# Reading a nanobody interface on a DNA repair methyltransferase

The target is methylated-DNA--protein-cysteine methyltransferase, which repairs DNA by moving a methyl group from a damaged guanine onto its own cysteine.

Target sequence: MTLSIEVYKKLLKVQKGKVTTYGDLAKAVGLKNGQRVIGMIMKNNPFPVIIPCHRVVKFNGEIGGYAYGEKIKSNMLSKEGITIKDGKILDFDIKKHSF

The site combines target helix residues S4, I5, Y8, K9, L12, K43 and N44 with loop residues T2, N45, P46, F47, P48, I50, I51 and Y68.

The binder is a 126-residue nanobody that starts as: QVQLVESGGGLVQAGGSLRLSCAASGRTLDDYVMGWYRQAPGKQRELVAAILGDEIIKYGDFVKGRFTISRGNAKNTVYLQMNSLSVEDTAVYYCAAFRWLEATGTADDPSAYKYWGQGTQVTVSS

Folding the sequences together gives this model.
């Protein structure tokens, strides 16, 4: 099983209404300082939506980039019950998934 | 060099079943998305199913639970079990693959796929 598939399997556990961060995903698969590696894995996601890379955000609650643009990412998160204000997730600590 | 060879196509009556197989030669495709596309006359190719690893799967909307994609034990073979076939399923079915880390598109974008089989005809009669 490749590292990327391990990351995708962890990400599949992040349900609607929750988010994770690049750093938390890296820790979940045993990477130290692996945020950039996770970012590349998200960029190359061949199954958008099914593998919910739109639920991966920055450590400070900023939603960040997405393969189909930040506006689409924001809309997808909002439809999942996540309120975004000025590019940041409201109640971020409550919305974070625990691995 | 990867070659994909489809088999299992043919003539089947409506309501029937077929199982398509796609064998890869030349190398193992552990790090590839593999999938099935179909093309009916006068229509564009459309995704039937795609698989990454052993359980990350996307189906085309028209499948509606009737078809199942799976990988063989050696990871070089992909199957498409097609049940409850109707005349609308008549098409040429293509096996396709791309290495997902080097992709310029997603599993439902035919331009993402580097390797294609020659296709196998499925004909559903009433």
């Amino acid at each position: 099983m490749t590292l990327s598939i391990e990351v995708y399997k962890k990400l599949l556990k992040v349900q609607k209404g929750k988010v994770t961060t690049y750093g938390d995903l890296a820790k979940a698969v045993g990477l130290k300082n692996g945020q950039r590696v996770i970012g590349m894995i998200m960029k190359n996601n061949p199954f958008p939506v099914i593998i919910p890379c739109h639920r991966v955000v920055k450590f400070n609650g900023e939603i960040g980039g997405y393969a189909y643009g930040e506006k689409i990412k924001s809309n997808m998160l909002s439809k999942e019950g996540i309120t975004i204000k000025d590019g940041k997730i409201l109640d971020f600590d409550i919305k974070k998934h625990s691995f | 060099q990867v070659q994909l060879v489809e088999s299992g196509g043919g003539l089947v009556q409506a309501g029937g079943s077929l199982r398509l197989s796609c064998a890869a030669s030349g190398r193992t495709l552990d790090d590839y998305v593999m999938g099935w596309y179909r093309q009916a006359p006068g229509k564009q190719r459309e995704l039937v199913a795609a698989i990454l690893g052993d359980e990350i799967i996307k189906y085309g909307d028209f499948v509606k639970g009737r078809f199942t994609i799976s990988r063989g034990n050696a990871k070089n073979t992909v199957y498409l079990q097609m049940n409850s076939l109707s005349v609308e399923d008549t098409a040429v079915y293509y096996c396709a693959a791309f290495r997902w880390l080097e992709a310029t598109g997603t599993a439902d974008d035919p331009s993402a796929y580097k390797y294609w089989g020659q296709g196998t005809q499925v004909t559903v009669s009433s």

Numbering runs sequentially along each chain and follows no antibody scheme. All structures and binding outcomes here are computed predictions, not measurements.

Each of the nanobody's binding loops, or CDRs, meets the target. V33 in CDR1 rests on target P46 and F47, while L52, I56 and K58 in CDR2 gather around F47. In CDR3, W100, T106 and A107 contact target P46. Each candidate is made from, and compared with, the current lead, initially this starting design.

## CDR3 at the first helix, CDR2 beside target F47

W100Y edits a CDR3 tryptophan that lies against target S4, Y8 and P46. Would you call it a gain or a loss for binding? A predicted loss. The candidate cannot be placed reliably on the target, so there are no contacts to read. The smaller ring may fit less well in the loop as it stands.

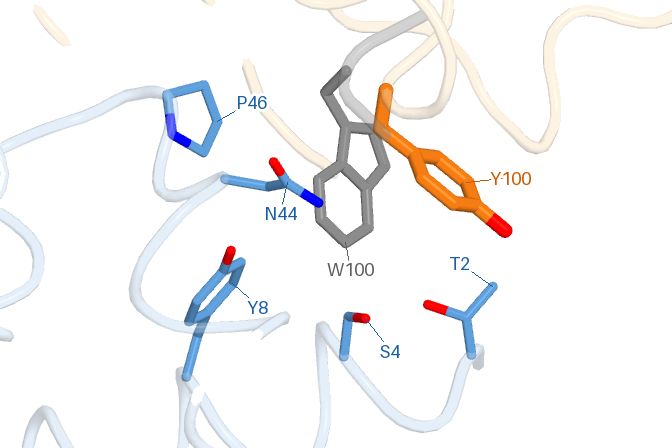
W100Y laid onto the lead's pose near target T2, S4, Y8, N44 and P46, with the old side chain gray, the new one orange and target residues blue. These views use one predicted model apiece and draw its polar contacts as dashes; the discussion ignores those that don't recur across predictions.

Assume I51V shortens a CDR2 residue that only grazes target F47. Is binding predicted to drop? No, it is predicted to stay about level, and the lead is unchanged. Valine grazes F47 too, suggesting that the missing carbon contributes little.

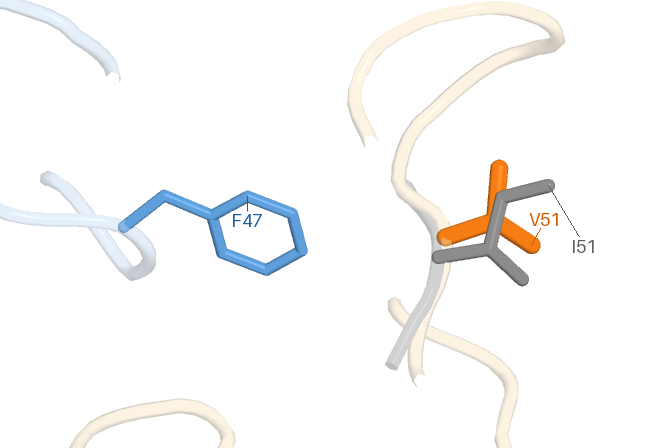
Binder edit I51V beside target F47.

I57K puts a charge in CDR2, where isoleucine lightly brushes target F47 and I50. Is it expected to enhance or reduce affinity? It is expected to enhance it, and this candidate becomes the current lead. Lysine makes the same faint contacts, which leave the gain unexplained.

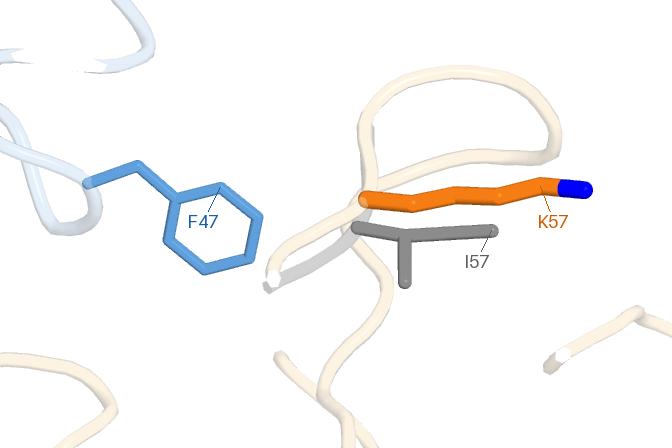
Binder edit I57K beside target F47.

## The loops around target P46 and F47

K57T+E102S+A107M replaces that lysine and two CDR3 residues. Binder E102 has no lasting target contact, while A107 sits against target F47 and shares a backbone hydrogen bond with P46. Is this candidate predicted to be the better binder? No, it is predicted to be worse.

M107 keeps alanine's contacts, T57 stays marginal and S102 finds no steady partner. Binder D54 even gains a salt bridge to target K9. These contacts do not account for the loss, and no single edit can be blamed.

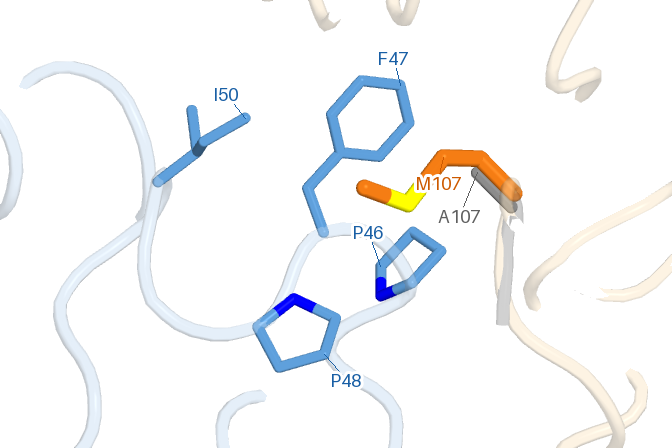
Binder edit A107M among target P46, F47, P48 and I50.

W100Y now enters the lead carrying K57, again replacing the tryptophan on target S4, Y8 and P46. Is binding tightened or loosened? Greatly loosened, by the look of the prediction. Again no dependable binding arrangement emerges, so K57 apparently does nothing to accommodate the tyrosine.

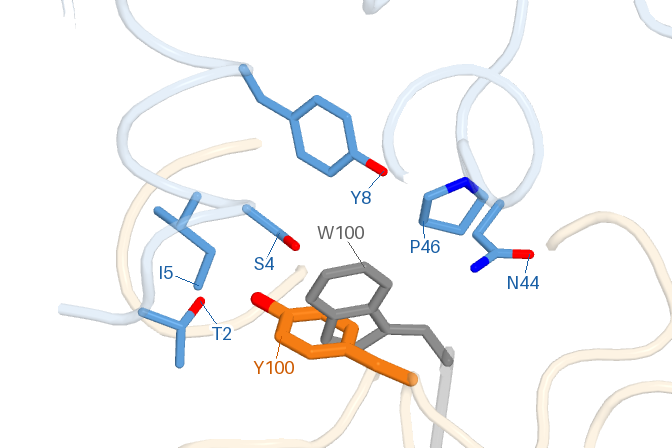
W100Y overlaid on the lead's pose, with target T2, S4, I5, Y8, N44 and P46.

G53L+I56Y+A107F enlarges three binder residues. In CDR2, G53 skims target I5, and I56 nestles against target L12, F47 and I51; in CDR3, A107 meets P46 and F47. In your view, is this a gain or a loss? A large predicted loss. The nanobody's placement becomes uncertain. Crowding around target F47 is plausible, as is strain from replacing a flexible glycine, but the effects cannot be separated.

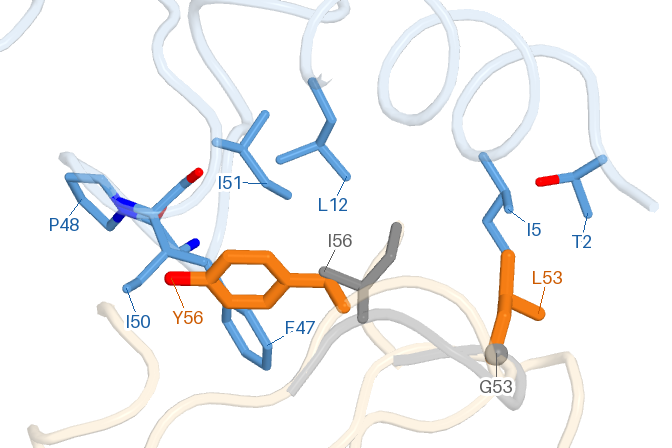
I56Y and G53L overlaid on the lead's pose, near target I5, L12, F47 and I51.

## The rim and the central patch

Assume A103S adds a hydroxyl to a CDR3 residue with no persistent target contact. Is binding predicted to drop? No, it is predicted to rise, and S103 joins K57 in the current lead. Serine just reaches target N44. A small polar group may suit this polar rim, though so light a touch is thin evidence.

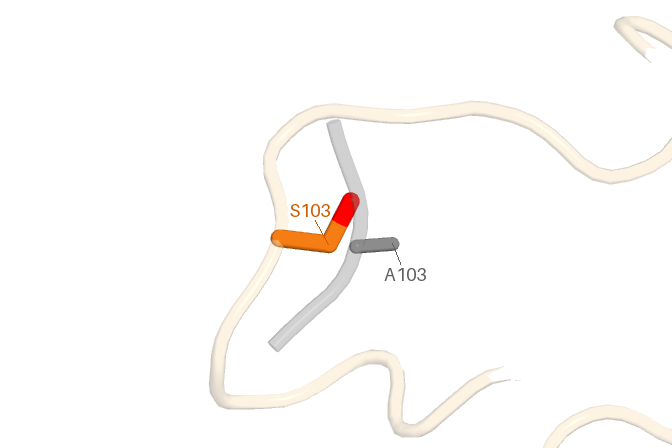
Binder edit A103S, with no target residue near enough to draw.

K58E+T106L+A107L reverses a CDR2 charge lying against target F47 and I50. It also enlarges CDR3 residues T106, on target P46 and P48, and A107, on P46 and F47. Is the combination expected to enhance or reduce affinity? It is expected to reduce it sharply. No trustworthy complex emerges. Glutamate may substitute poorly for lysine's long hydrocarbon stem, or the leucines may crowd the target loop.

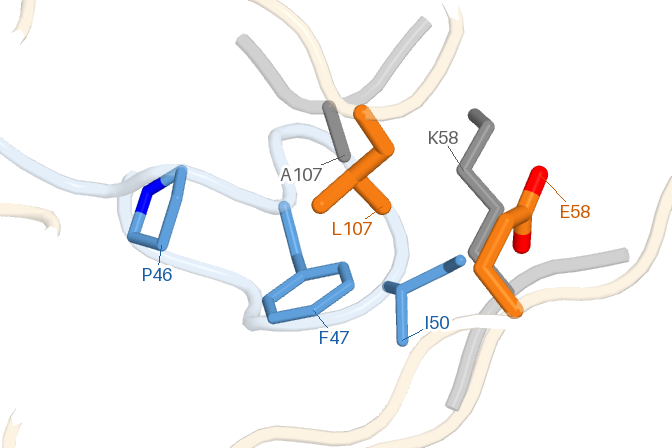
Binder edits K58E and A107L with target P46, F47 and I50.

D31N neutralizes a CDR1 aspartate that has no regular partner on the target. Is this candidate predicted to be the better binder? No, it is predicted to be comparable, and the lead keeps D31. Asparagine only brushes target T2, so the charge here probably matters little.

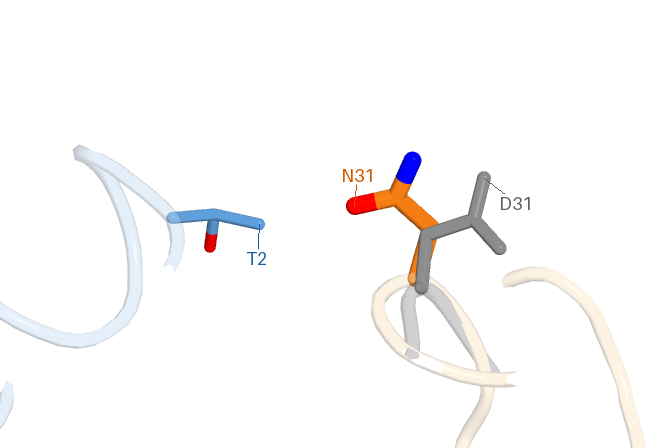
Binder edit D31N near target T2.

V33W+I56K+S103N touches every CDR. Binder V33 rests on target P46 and F47, I56 covers target L12, F47 and I51, and S103 grazes target N44. Is binding tightened or loosened? Much loosened, according to the prediction, with no well-defined placement. Likely causes include excess bulk at binder position 33 and a charge facing nonpolar residues at 56, although neither is tested alone.

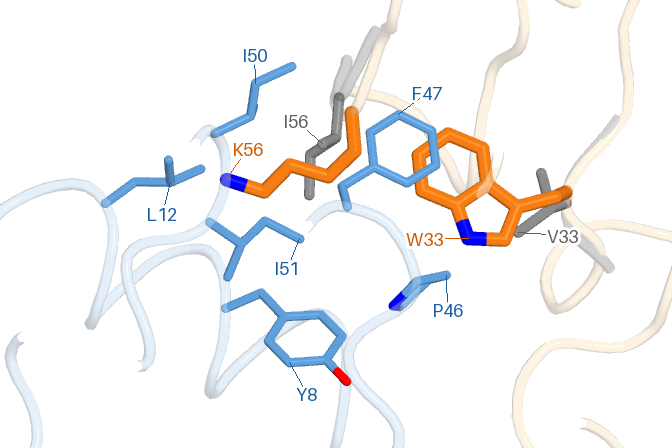
I56K and V33W overlaid on the lead's pose, near target Y8, L12, P46, F47 and I51.

## CDR3 along target S4, N44 and P46

W100Y+L101I+E102S rewrites a stretch of CDR3. In the current lead, W100 lies against target S4, I5, N44 and P46, L101 skims S4 and N44, and E102 has no stable contact. Would you judge this a gain or a loss? A large predicted gain, and all three edits pass into the current lead.

Y100 hydrogen-bonds to target T2 and rests against S4, Y8 and P46. I101 makes a backbone hydrogen bond to target N44, and binder T104 now leans on target K43. Since W100Y alone fares poorly in earlier leads, its value seems to depend on its neighbors. I101, S102 or the S103 already present may help the loop settle differently.

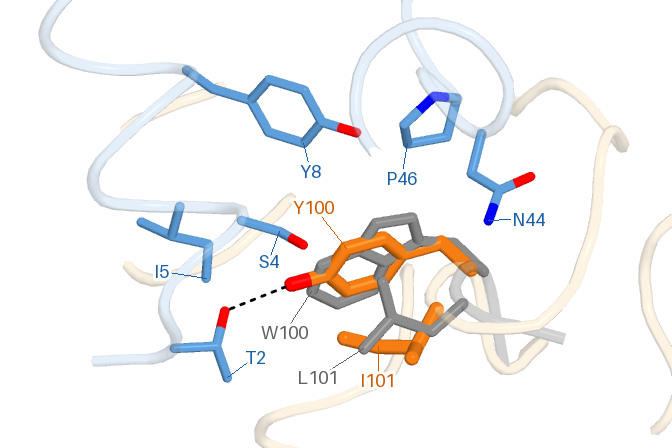
Binder edits W100Y and L101I with target T2, S4, I5, Y8, N44 and P46.

Assume T106F puts an aromatic ring where the CDR3 threonine meets target P46 and P48. Is binding predicted to drop? No, it is predicted to stay roughly level, so T106 remains. Phenylalanine keeps both prolines in contact and also reaches target Y68. The position appears to have room, but the added contact brings no clear benefit.

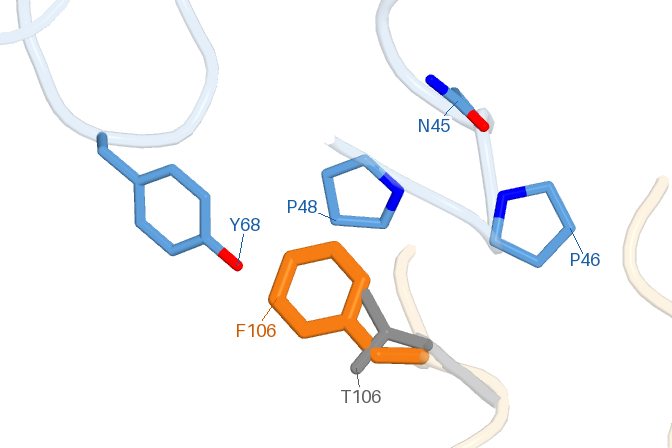
Binder edit T106F with target N45, P46, P48 and Y68.

Y100N swaps in a small amide for the tyrosine that bonds to target T2 and covers S4, Y8 and P46. Is it expected to be affinity-enhancing or affinity-reducing? It is expected to be reducing. Asparagine retains only P46, although binder D31 picks up contact with target T2. The side chain is probably too short to span the gap to the target's first helix.

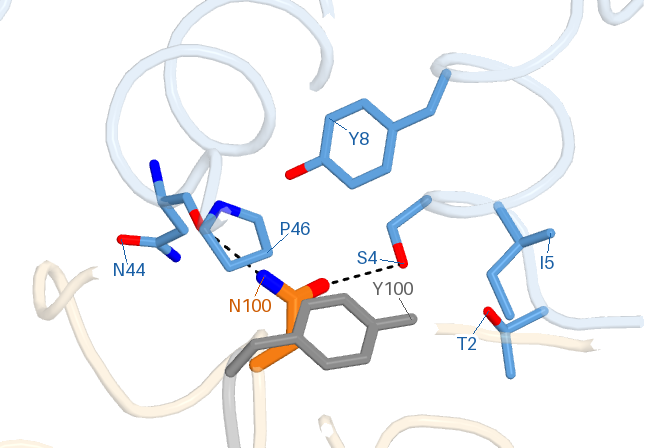
Binder edit Y100N facing target T2, S4, I5, Y8, N44 and P46.

I101N makes a CDR3 side chain polar at the residue that has a backbone hydrogen bond to target N44. Is this candidate predicted to bind better? No, it is predicted to bind worse. That bond survives, and asparagine adds another to target S4. Perhaps branched isoleucine supports the loop's shape better, or the new bond fails to repay the cost of stripping water from the amide.

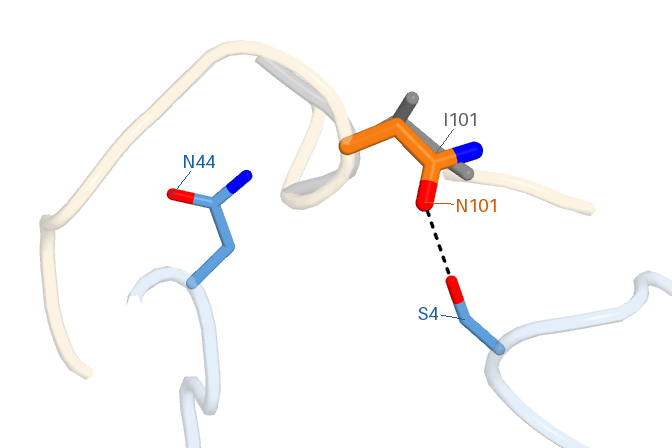
Binder edit I101N beside target S4 and N44.

Y100W restores the original tryptophan in place of the tyrosine contacting target T2, S4, Y8 and P46. Is binding tightened or loosened? Loosened, as modelled. Tryptophan lies against target S4, I5, Y8 and P46 without the T2 hydrogen bond, and binder F98 loses its packing against P46. This reversal isolates tyrosine's advantage in the edited loop, where the larger ring may disturb neighboring contacts.

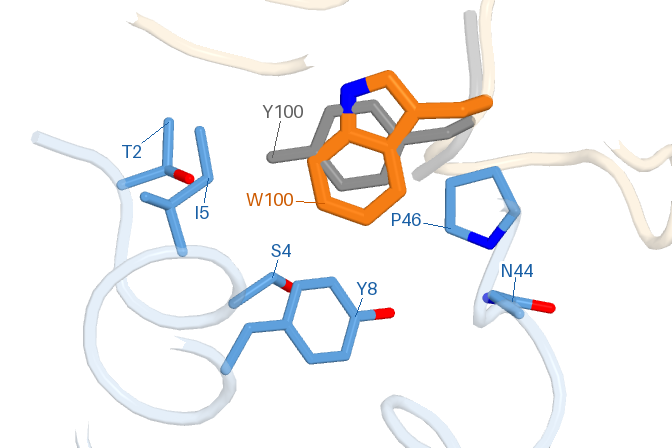
Binder edit Y100W among target T2, S4, I5, Y8, N44 and P46.

## From target F47 to the first helix

I51L+K57L+A107Y alters binder I51, which grazes target F47, K57, which grazes F47 and I50, and A107, which bonds to the P46 backbone and rests on F47. Is that a gain or a loss, in your view? A large predicted loss, with no reliable placement on the target. Tyrosine may be too bulky at 107, and giving up the favorable K57 may also cost something. Every candidate that enlarges A107 fares worse, but each carries other edits too.

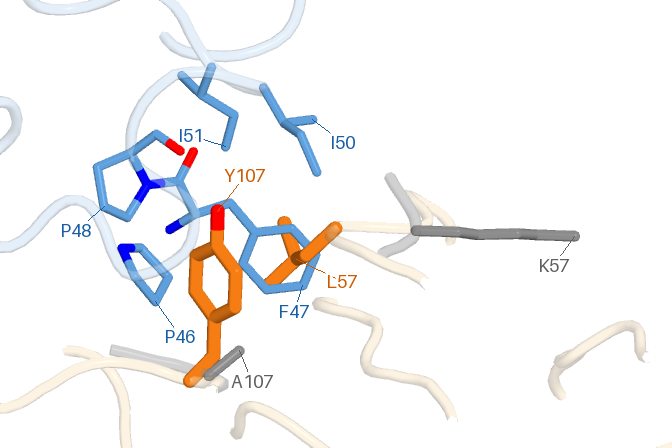
A107Y and K57L overlaid on the lead's pose, near target P46, F47, P48, I50 and I51.

Assume Y100A cuts the CDR3 side chain on target T2, S4, Y8 and P46 down to a methyl group. Is binding predicted to drop? Yes, it is predicted to drop. Alanine scarcely reaches target N44 and P46, and binder L52 also stops packing against P46. As with asparagine, the likely cost is the surface that the ring covered.

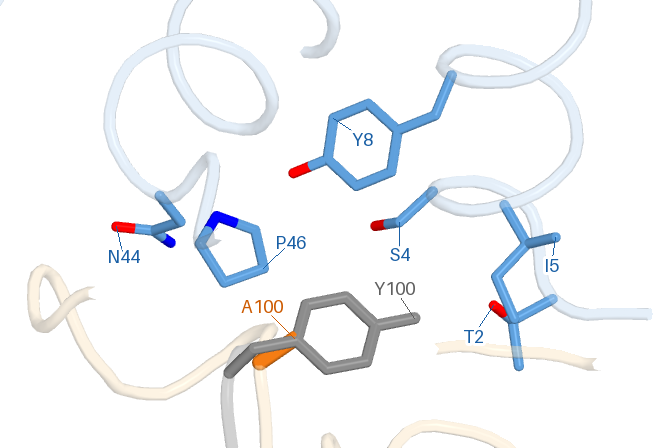
Binder edit Y100A with target T2, S4, I5, Y8, N44 and P46.

Y100F removes just the hydroxyl from the tyrosine that bonds to target T2 and lies on S4, Y8 and P46. Is it expected to enhance or reduce affinity? It is expected to do neither, and the lead keeps Y100. Phenylalanine covers target S4, I5, Y8 and P46 without the hydrogen bond, suggesting that the ring's fit matters more than its hydroxyl.

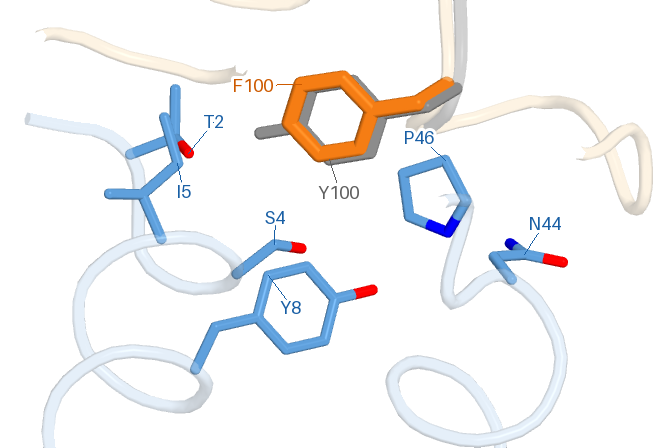
Binder edit Y100F near target T2, S4, I5, Y8, N44 and P46.

## The whole interface

The best design carries I57K+W100Y+L101I+E102S+A103S. It is predicted to bind far better than the starting nanobody, and its interface is modelled with confidence.

Final sequence: QVQLVESGGGLVQAGGSLRLSCAASGRTLDDYVMGWYRQAPGKQRELVAAILGDEIKKYGDFVKGRFTISRGNAKNTVYLQMNSLSVEDTAVYYCAAFRYISSTGTADDPSAYKYWGQGTQVTVSS

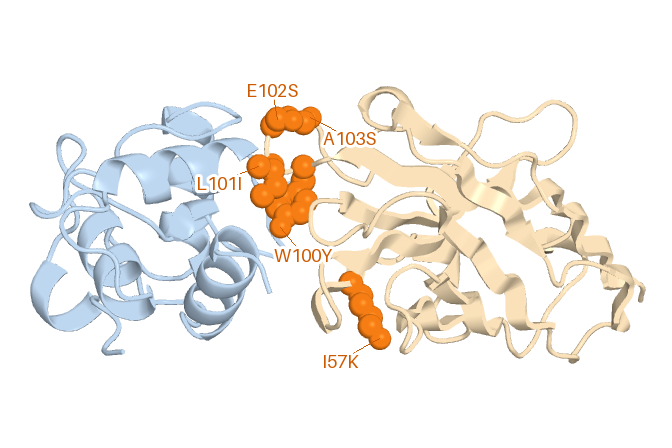
The final complex, with the target pale blue, the binder pale orange and side chains that differ from the start as orange spheres.

The predictions favor a close, largely nonpolar fit around target P46 and F47. Binder V33, A50, L52, I56, K58 and F98 supply it, with L52 and I56 extending to the target's first helix. A small A107 provides a backbone hydrogen bond to target P46, while binder position 106 accepts threonine or phenylalanine.

In the edited CDR3, they favor tyrosine or phenylalanine at 100, spanning target S4, Y8 and P46, and isoleucine over asparagine at 101, beside target N44. At the binder's rim, lysine at 57 and serine at 103 each help despite minimal contact. The separate contribution of S102 is unknown.

The predictions disfavor removing the ring at binder position 100, or exchanging tryptophan and tyrosine there without regard to the surrounding loop. They also disfavor combinations that add bulk or change charge at binder positions 33, 53, 56, 58 and 107, although the individual culprits remain uncertain.